The target is a bacterial DUF1697 domain-containing protein: MMVYISLLRGINVGGNNLVKMEALRALYEKLKFRDVVSYVQSGNVVFRAAETNRARIADRIEDAIEGEFGHRPRVVLRTTAELRDLMARNPFARRAGIEPGKLVVTFLAGELPDEARVKLESLPKTPEEMHLHVRELFTYFPNGMGQSKLSLAAVDRALKIPGTARNWNTVSKLLALAEGLEITP

Our starting design is a 63-residue minibinder: EEDPMDYLEDDTKNELYNGIKRKYKEKTGKDVDIEELKKLSAKEMIKKYPEVAGFIEEFFELN

In silico complex, binder last:
């Protein structure tokens, strides 16, 4: 069985798309996923599955959520190895004064199109630093997102690919949970 | 029944309140009373300040 991390886009964001984490974990167990662990209310779930077709895993999760909760959030899927590689490629890892809560990773549902770099470079100049990877975008908000003129919505529109964003504390915790499963038979 | 505000640390809550005030001023030209925000659940914030619902939703996705 392989360890996966699934990230749900746009759940528990106020009055809409409410999903109880206990119910979400139970739904994953009904899909025959094993060792299901969720982290925080934003819909991060670490689990084991025998299935290796990622598009099928994502479709099964999306279908099940739609059937249970009445809405269909996009699911972005990663393996432990992919999340480990992302951590090792953190462009801010050696910089002093980086606050993990201000470092944001946007996980893309697919590969970044070639023109997305040009579109991101066309955004207004702001203090934020962006680093593109094939399926992830790292964005550092030196003054926090609330004080920034760069919005995640503007970044999302420029990318033209579905994605979901998490702060670095969440990314780090998800890798720790996934690594814990990898060492447990 | 659960309120995502309950899972945020005080410093993170303050980032949210200040962000709402700033974004709302940018979009509408109007001020927001932070003390009134502190009385609201995440659902109530979005309902009362729909102009900044996108920012609020993004904030909870990150945190």
């Amino acid at each position: 069985m392989m360890v996966y991390i699934s990230l749900l886009r746009g759940i528990n964001v106020g009055g809409n798309n409410l999903v109880k984490m206990e119910a979400l974990r139970a739904l994953y167990e009904k899909l025959k996923f094993r060792d299901v662990v969720s982290y925080v209310q934003s819909g991060n779930v670490v689990f084991r599955a025998a299935e290796t077709n990622r598009a099928r895993i994502a479709d099964r999760i999306e279908d099940a959520i739609e059937g249970e909760f009445g809405h269909r959030p996009r699911v972005v899927l990663r393996t432990t190895a992919e999340l480990r590689d992302l951590m090792a490629r953190n462009p801010f890892a050696r910089r002093a004064g980086i606050e993990p809560g201000k470092l944001v990773v946007t996980f893309l549902a697919g590969e970044l199109p070639d023109e997305a770099r040009v579109k991101l470079e066309s955004l207004p100049k702001t203090p934020e630093e962006m680093h593109l990877h094939v399926r992830e975008l790292f964005t550092y908000f030196p003054n926090g997102m609330g004080q920034s003129k760069l919005s995640l919505a503007a970044v999302d529109r420029a990318l033209k690919i579905p994605g979901t964003a998490r702060n670095w504390n969440t990314v780090s915790k998800l890798l720790a949970l996934a690594e814990g499963l990898e060492i447990t038979p | 029944e659960e309120d995502p505000m309950d899972y945020l640390e005080d410093d993170t809550k303050n980032e949210l309140y200040n962000g709402i005030k700033r974004k709302y001023k940018e979009k509408t030209g109007k001020d927001v009373d932070i003390e009134e925000l502190k009385k609201l659940s995440a659902k109530e914030m979005i309902k009362k300040y729909p102009e900044v619902a996108g920012f609020i939703e993004e904030f909870f996705e990150l945190n």

Every structure and every verdict on binding here is a prediction from a modeled interface, not a measurement.

We begin with E61G, which comes out behind the starting design in the prediction. Glu61, in the binder's fourth helix, forms a salt bridge with the target's Arg166 and a hydrogen bond to its Thr164. The variant cannot be placed reliably, but glycine has no side chain for either job and may also loosen the helix. The start remains our baseline.

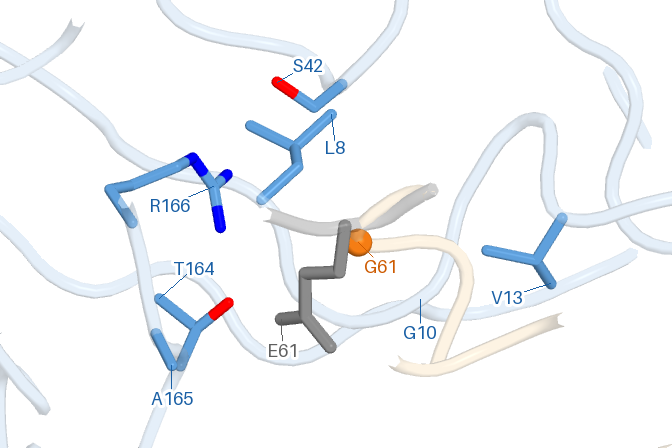
E61G laid onto the baseline pose near target Thr164 and Arg166, with the old side chain gray, the new residue orange and the target's residues blue. Only one of the repeated predictions is pictured each time, with dashes for its possible hydrogen bonds; the text goes by what most predictions agree on, which may be fewer bonds.

F59W, in the same helix, is less likely to bind, by the model. The binder's Phe59 rests against the target's Met145. Tryptophan may be too bulky there, though the variant yields no dependable structure to check.

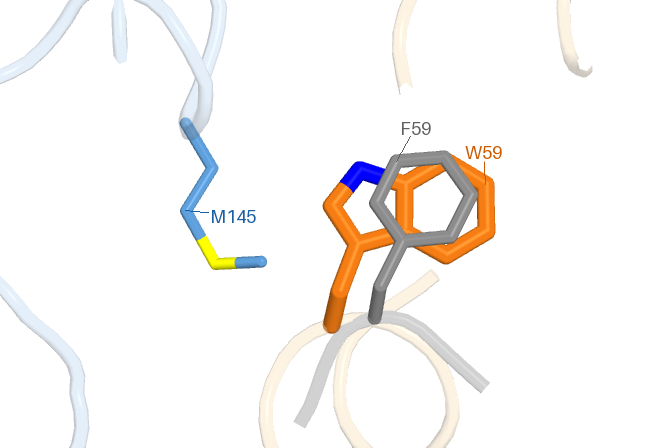
F59W laid onto the baseline pose beside target Met145.

Next, G19H, K43Y and F59V together fall behind in the prediction. In the baseline, Gly19 of the first helix grazes target Gly146, Lys43 of the third lies against target Gly15, and Phe59 meets target Met145. Crowding or lost packing could be responsible, but the variant's placement is uncertain and we cannot single out a mutation.

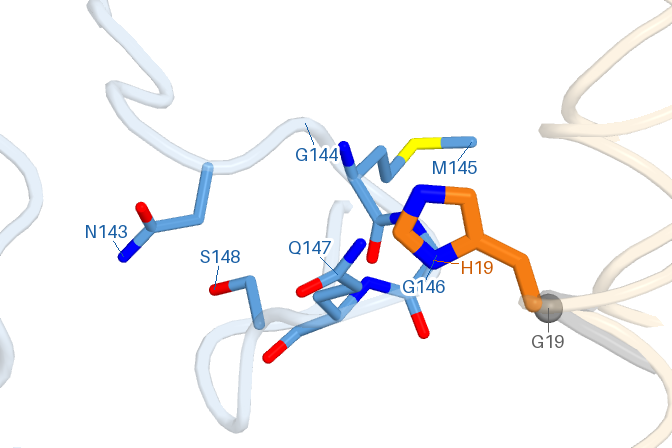
G19H laid onto the baseline pose near target Met145, Gly146 and Gln147.

With E57S, the prediction is about level, and we keep the baseline. Glu57, in the fourth helix, leans on the target's Val13, which the shorter serine hardly reaches. Neither that contact nor the charge seems to matter much.

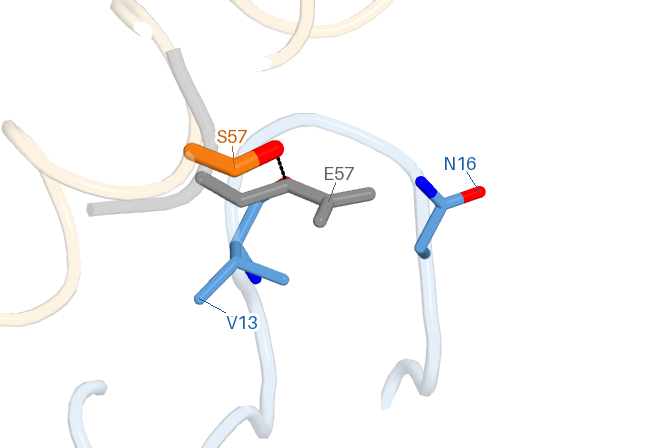
E57S beside target Val13 and Asn16.

The variant combining E58N, F59L and F60Q is less likely to bind, by the model. In the baseline's fourth helix, Glu58 hydrogen-bonds to the target backbone at Leu152 and Ala153 and joins Phe59 against target Met145, while Phe60 only brushes the target. Smaller side chains may give up that coverage, though no trustworthy pose emerges to confirm it.

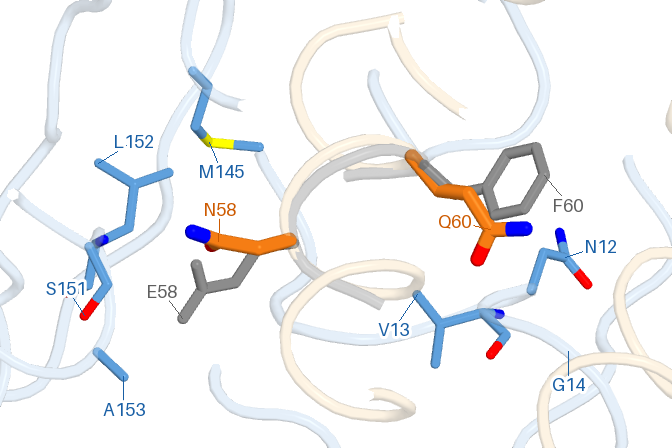
E58N and F60Q laid onto the baseline pose near target Val13, Met145, Leu152 and Ala153.

Now take R22F, in the first helix, which comes out ahead in the prediction. Arginine and phenylalanine both lie against the target's Gln147, so the contacts alone do not explain the gain. Perhaps a rigid, neutral ring suits this loop better than a flexible positive charge near target Lys149. Phe22 joins the baseline.

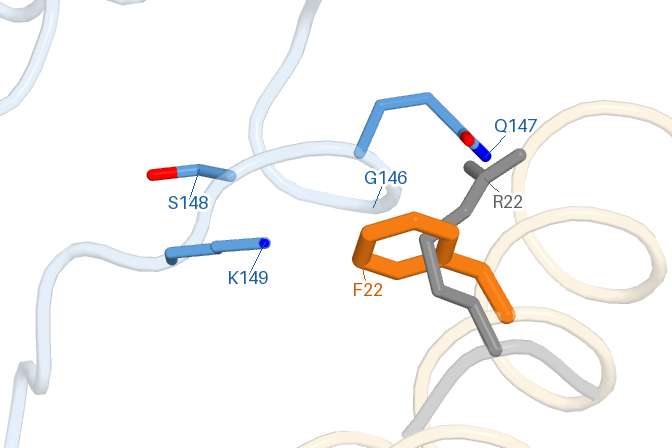
R22F beside target Gln147, Ser148 and Lys149.

Adding T12Q, E26Q and N63Q makes the design more likely to bind, by the model. Binder position 12 has no lasting target contact before or after, and position 26 still only skims target Lys149. At the binder's tip, Asn63's hydrogen bond to target Asn167 gives way to one from Gln63's backbone to target Thr170. The binder's Lys23 and Glu61 gain bonds to the target backbone at Met145 and Gly10, respectively, while Phe59 slips off Met145. We cannot divide the credit, and all three mutations carry forward.

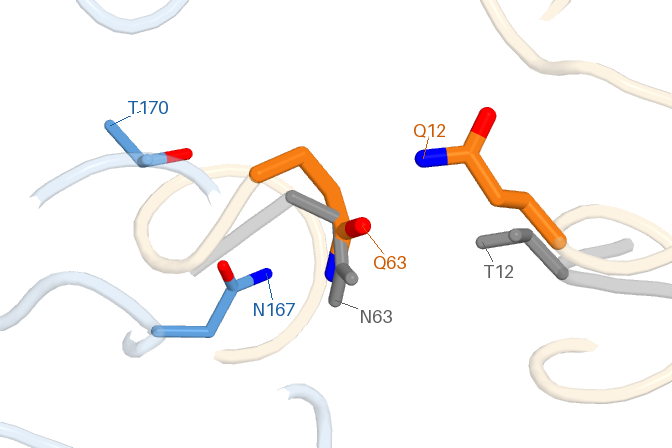
N63Q and T12Q, shown with target Asn167 and Thr170.

P4E, E57I and Q63T together come out behind this baseline in the prediction. Pro4, in the binder's opening loop, nestles against target Asn12, Gly14 and Leu18. Glutamate gives up Leu18 but hydrogen-bonds to the target backbone from Val13 to Gly15. Ile57 keeps the contact with target Val13, and Thr63 adds a bond to target Gln41. Extra hydrogen bonds do not guarantee a gain, and here proline's rigidity and nonpolar surface may be worth more.

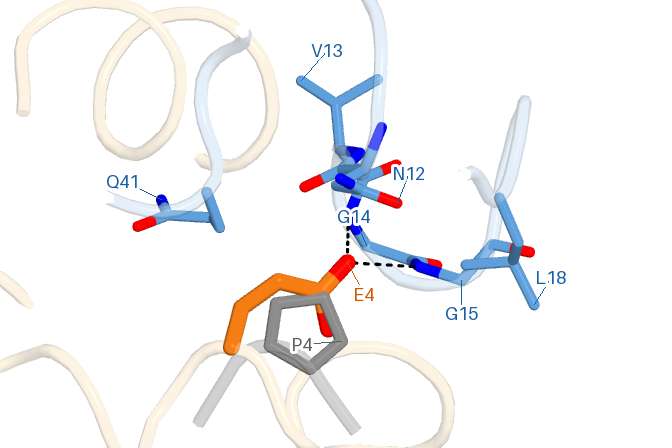
P4E beside target Asn12, Val13, Gly14, Gly15 and Leu18.

By the model, F55R is far less likely to bind. Phe55, in the fourth helix, covers the target's Met145 and Gly146, whereas arginine keeps only Gly146. The binder's Lys23 also loses its hold on both, and Pro4 leaves target Leu18. A charged group is probably a poor substitute for an aromatic ring against methionine.

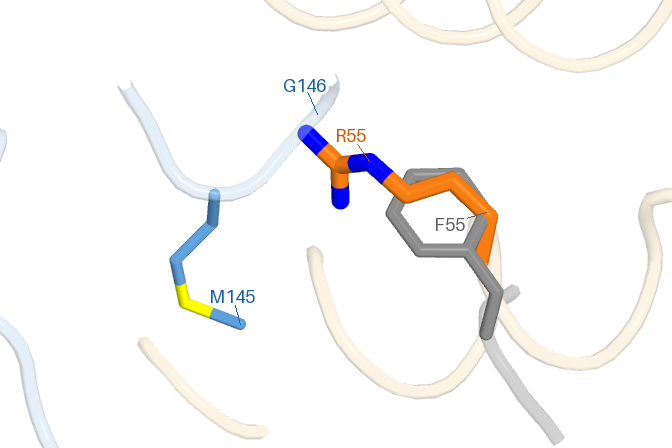
F55R beside target Met145 and Gly146.

G19Y lands far behind in the prediction. The binder's Gly19 just reaches target Gly146 and Gln147, and with tyrosine the model finds no convincing arrangement. The likely reason is that the target loop passes too close to admit a large ring, which also fits the earlier histidine variant.

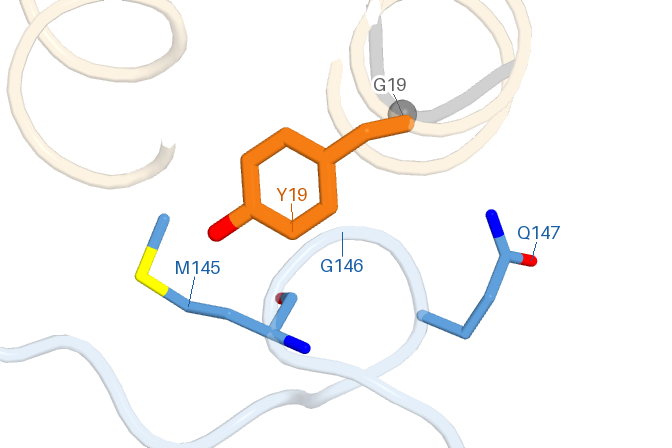
G19Y laid onto the baseline pose near target Met145, Gly146 and Gln147.

Combining G19S, Q26E and E61N leaves the design much less likely to bind, by the model. Ser19 now presses on target Gly146, and position 26 stays at the fringe of target Lys149. Asn61 keeps hydrogen bonds to target Gly10 and Thr164, but loses the one to Ala165 and trades the Arg166 salt bridge for a bond from its own backbone. Binder Pro4, Lys23 and Glu58 lose contacts too. Both the missing charge at 61 and crowding at 19 are plausible causes.

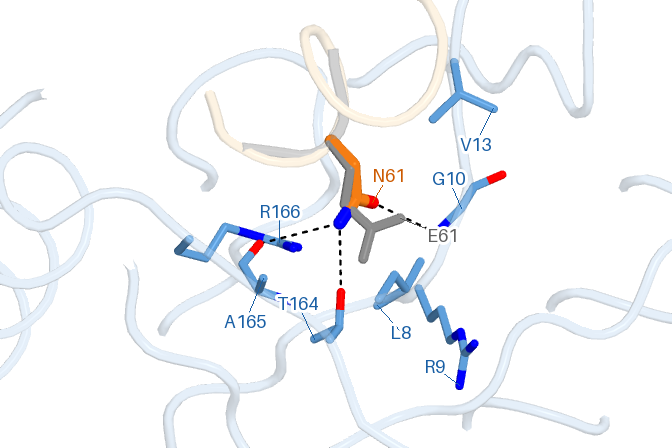
E61N among target Gly10, Thr164, Ala165 and Arg166.

F22R restores the original arginine and comes out far behind in the prediction. Either side chain meets target Gln147, so the differences appear elsewhere. Binder Glu2 and Pro4 leave target Lys20 and Leu18, and Lys23 loses its bond to target Met145, although Tyr7 and Gln63 gain contacts. The ring may help seat the binder as a whole.

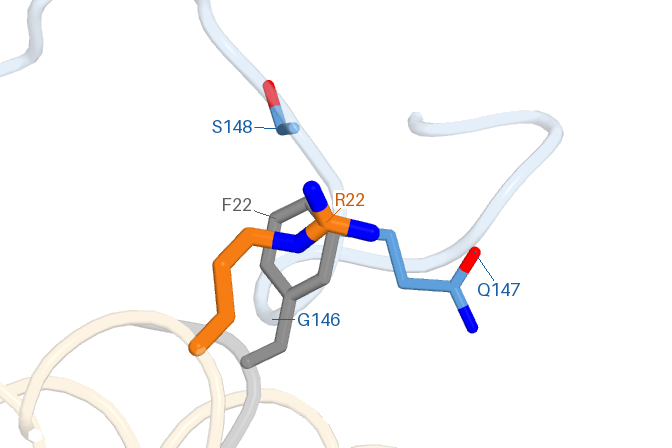
F22R beside target Gly146, Gln147 and Ser148.

L62V, at the end of the fourth helix, is more likely to bind, by the model. Leu62 touches the target's Val104, Met145, Leu152, Ala165 and Arg166. Valine no longer reaches Val104 or Leu152, but keeps the others, along with the backbone hydrogen bonds to target Asn167. Lost contacts hardly explain a gain, though a compact side chain may fit this strand with less strain. Val62 enters the baseline.

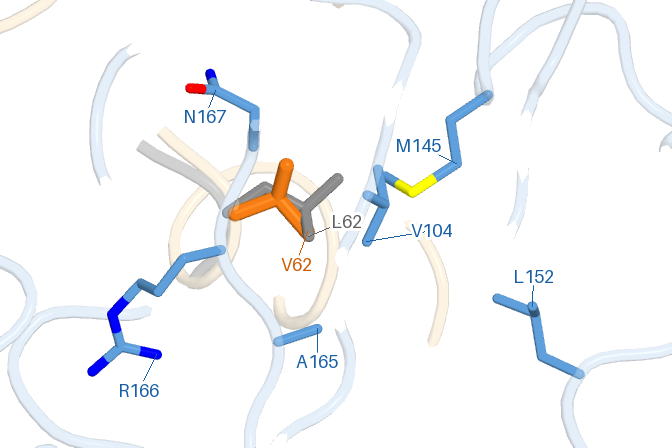
L62V among target Val104, Met145, Leu152, Ala165, Arg166 and Asn167.

The variant with E2Y, F22S and E61W falls far behind in the prediction. Tyr2, in the opening loop, keeps target Lys20 and adds Asn12, Leu18 and Val19. Ser22 replaces the ring's packing against target Gln147 and Lys149 with a hydrogen bond to Gln147. Trp61 lies against target Leu152 and Asp156, abandoning the bonds to Gly10 and Thr164. The new contacts apparently cannot repay what is lost at 22 and 61, though the effects are entangled.

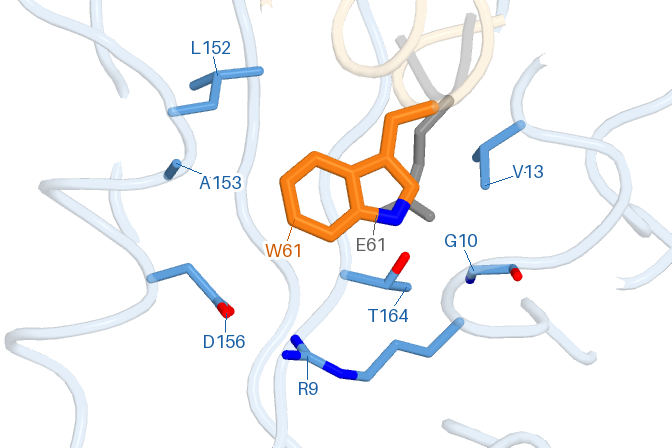
E61W with target Gly10, Leu152, Asp156 and Thr164.

F22K, Q26E and E61D together are far less likely to bind, by the model. Lys22 still meets target Gln147, but both it and Glu26 lose target Lys149, against which Phe22 and Gln26 rest in this baseline. Asp61 keeps the charge and the bond to target Gly10 but misses Thr164, suggesting that length matters too. Binder Lys23 and Ile46 also lose contacts, and no single mutation can take the blame.

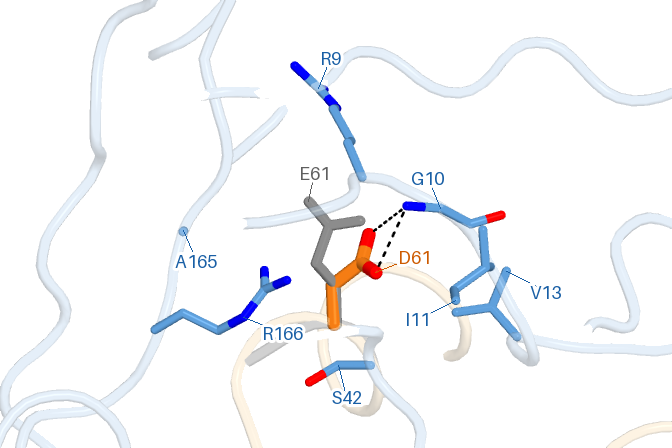
E61D near target Gly10, Ala165 and Arg166.

The best design overall carries T12Q, R22F, E26Q, L62V and N63Q, and comes out far ahead of the start, with a confidently predicted interface: EEDPMDYLEDDQKNELYNGIKFKYKQKTGKDVDIEELKKLSAKEMIKKYPEVAGFIEEFFEVQ

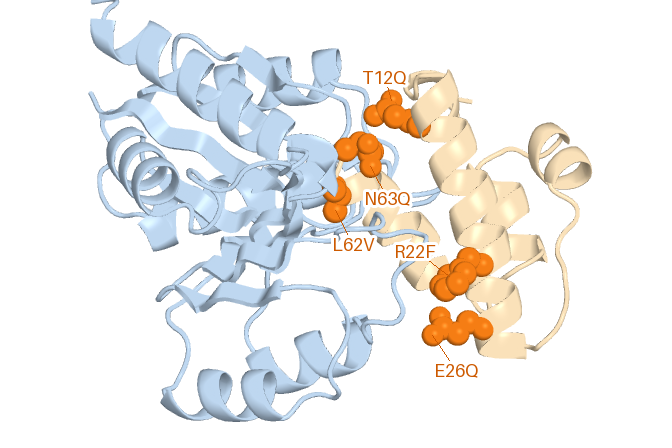
The whole final complex, with the target pale blue, the binder pale orange and the side chains that differ from the start as orange spheres.

So what does this target want? Along its loop from Met145 to Lys149, the predictions favor nonpolar cover, with phenylalanine at binder positions 22 and 55, where arginine fares much worse, and at 59, where tryptophan falls behind. They favor leaving room for that loop with glycine at binder position 19, while Lys23 bonds to the loop's backbone.

Along the target strand from Thr164 to Asn167, they favor valine over leucine at binder position 62, its backbone paired with Asn167, and glutamate at 61, reaching target Gly10 and Thr164. Every variant replacing Glu61 falls behind, although only glycine is tested alone and the Arg166 salt bridge is absent from the final model.

Around the target loop from Asn12 to Leu18, the favored design lays down Pro4, Ala42, Lys43 and Ile46, while binder position 57 tolerates serine. The glutamines at 12, 26 and 63 are supported only as a group. Above all, the predictions favor avoiding bulk at 19, positive charge at 22 or 55, and the loss of glutamate at 61.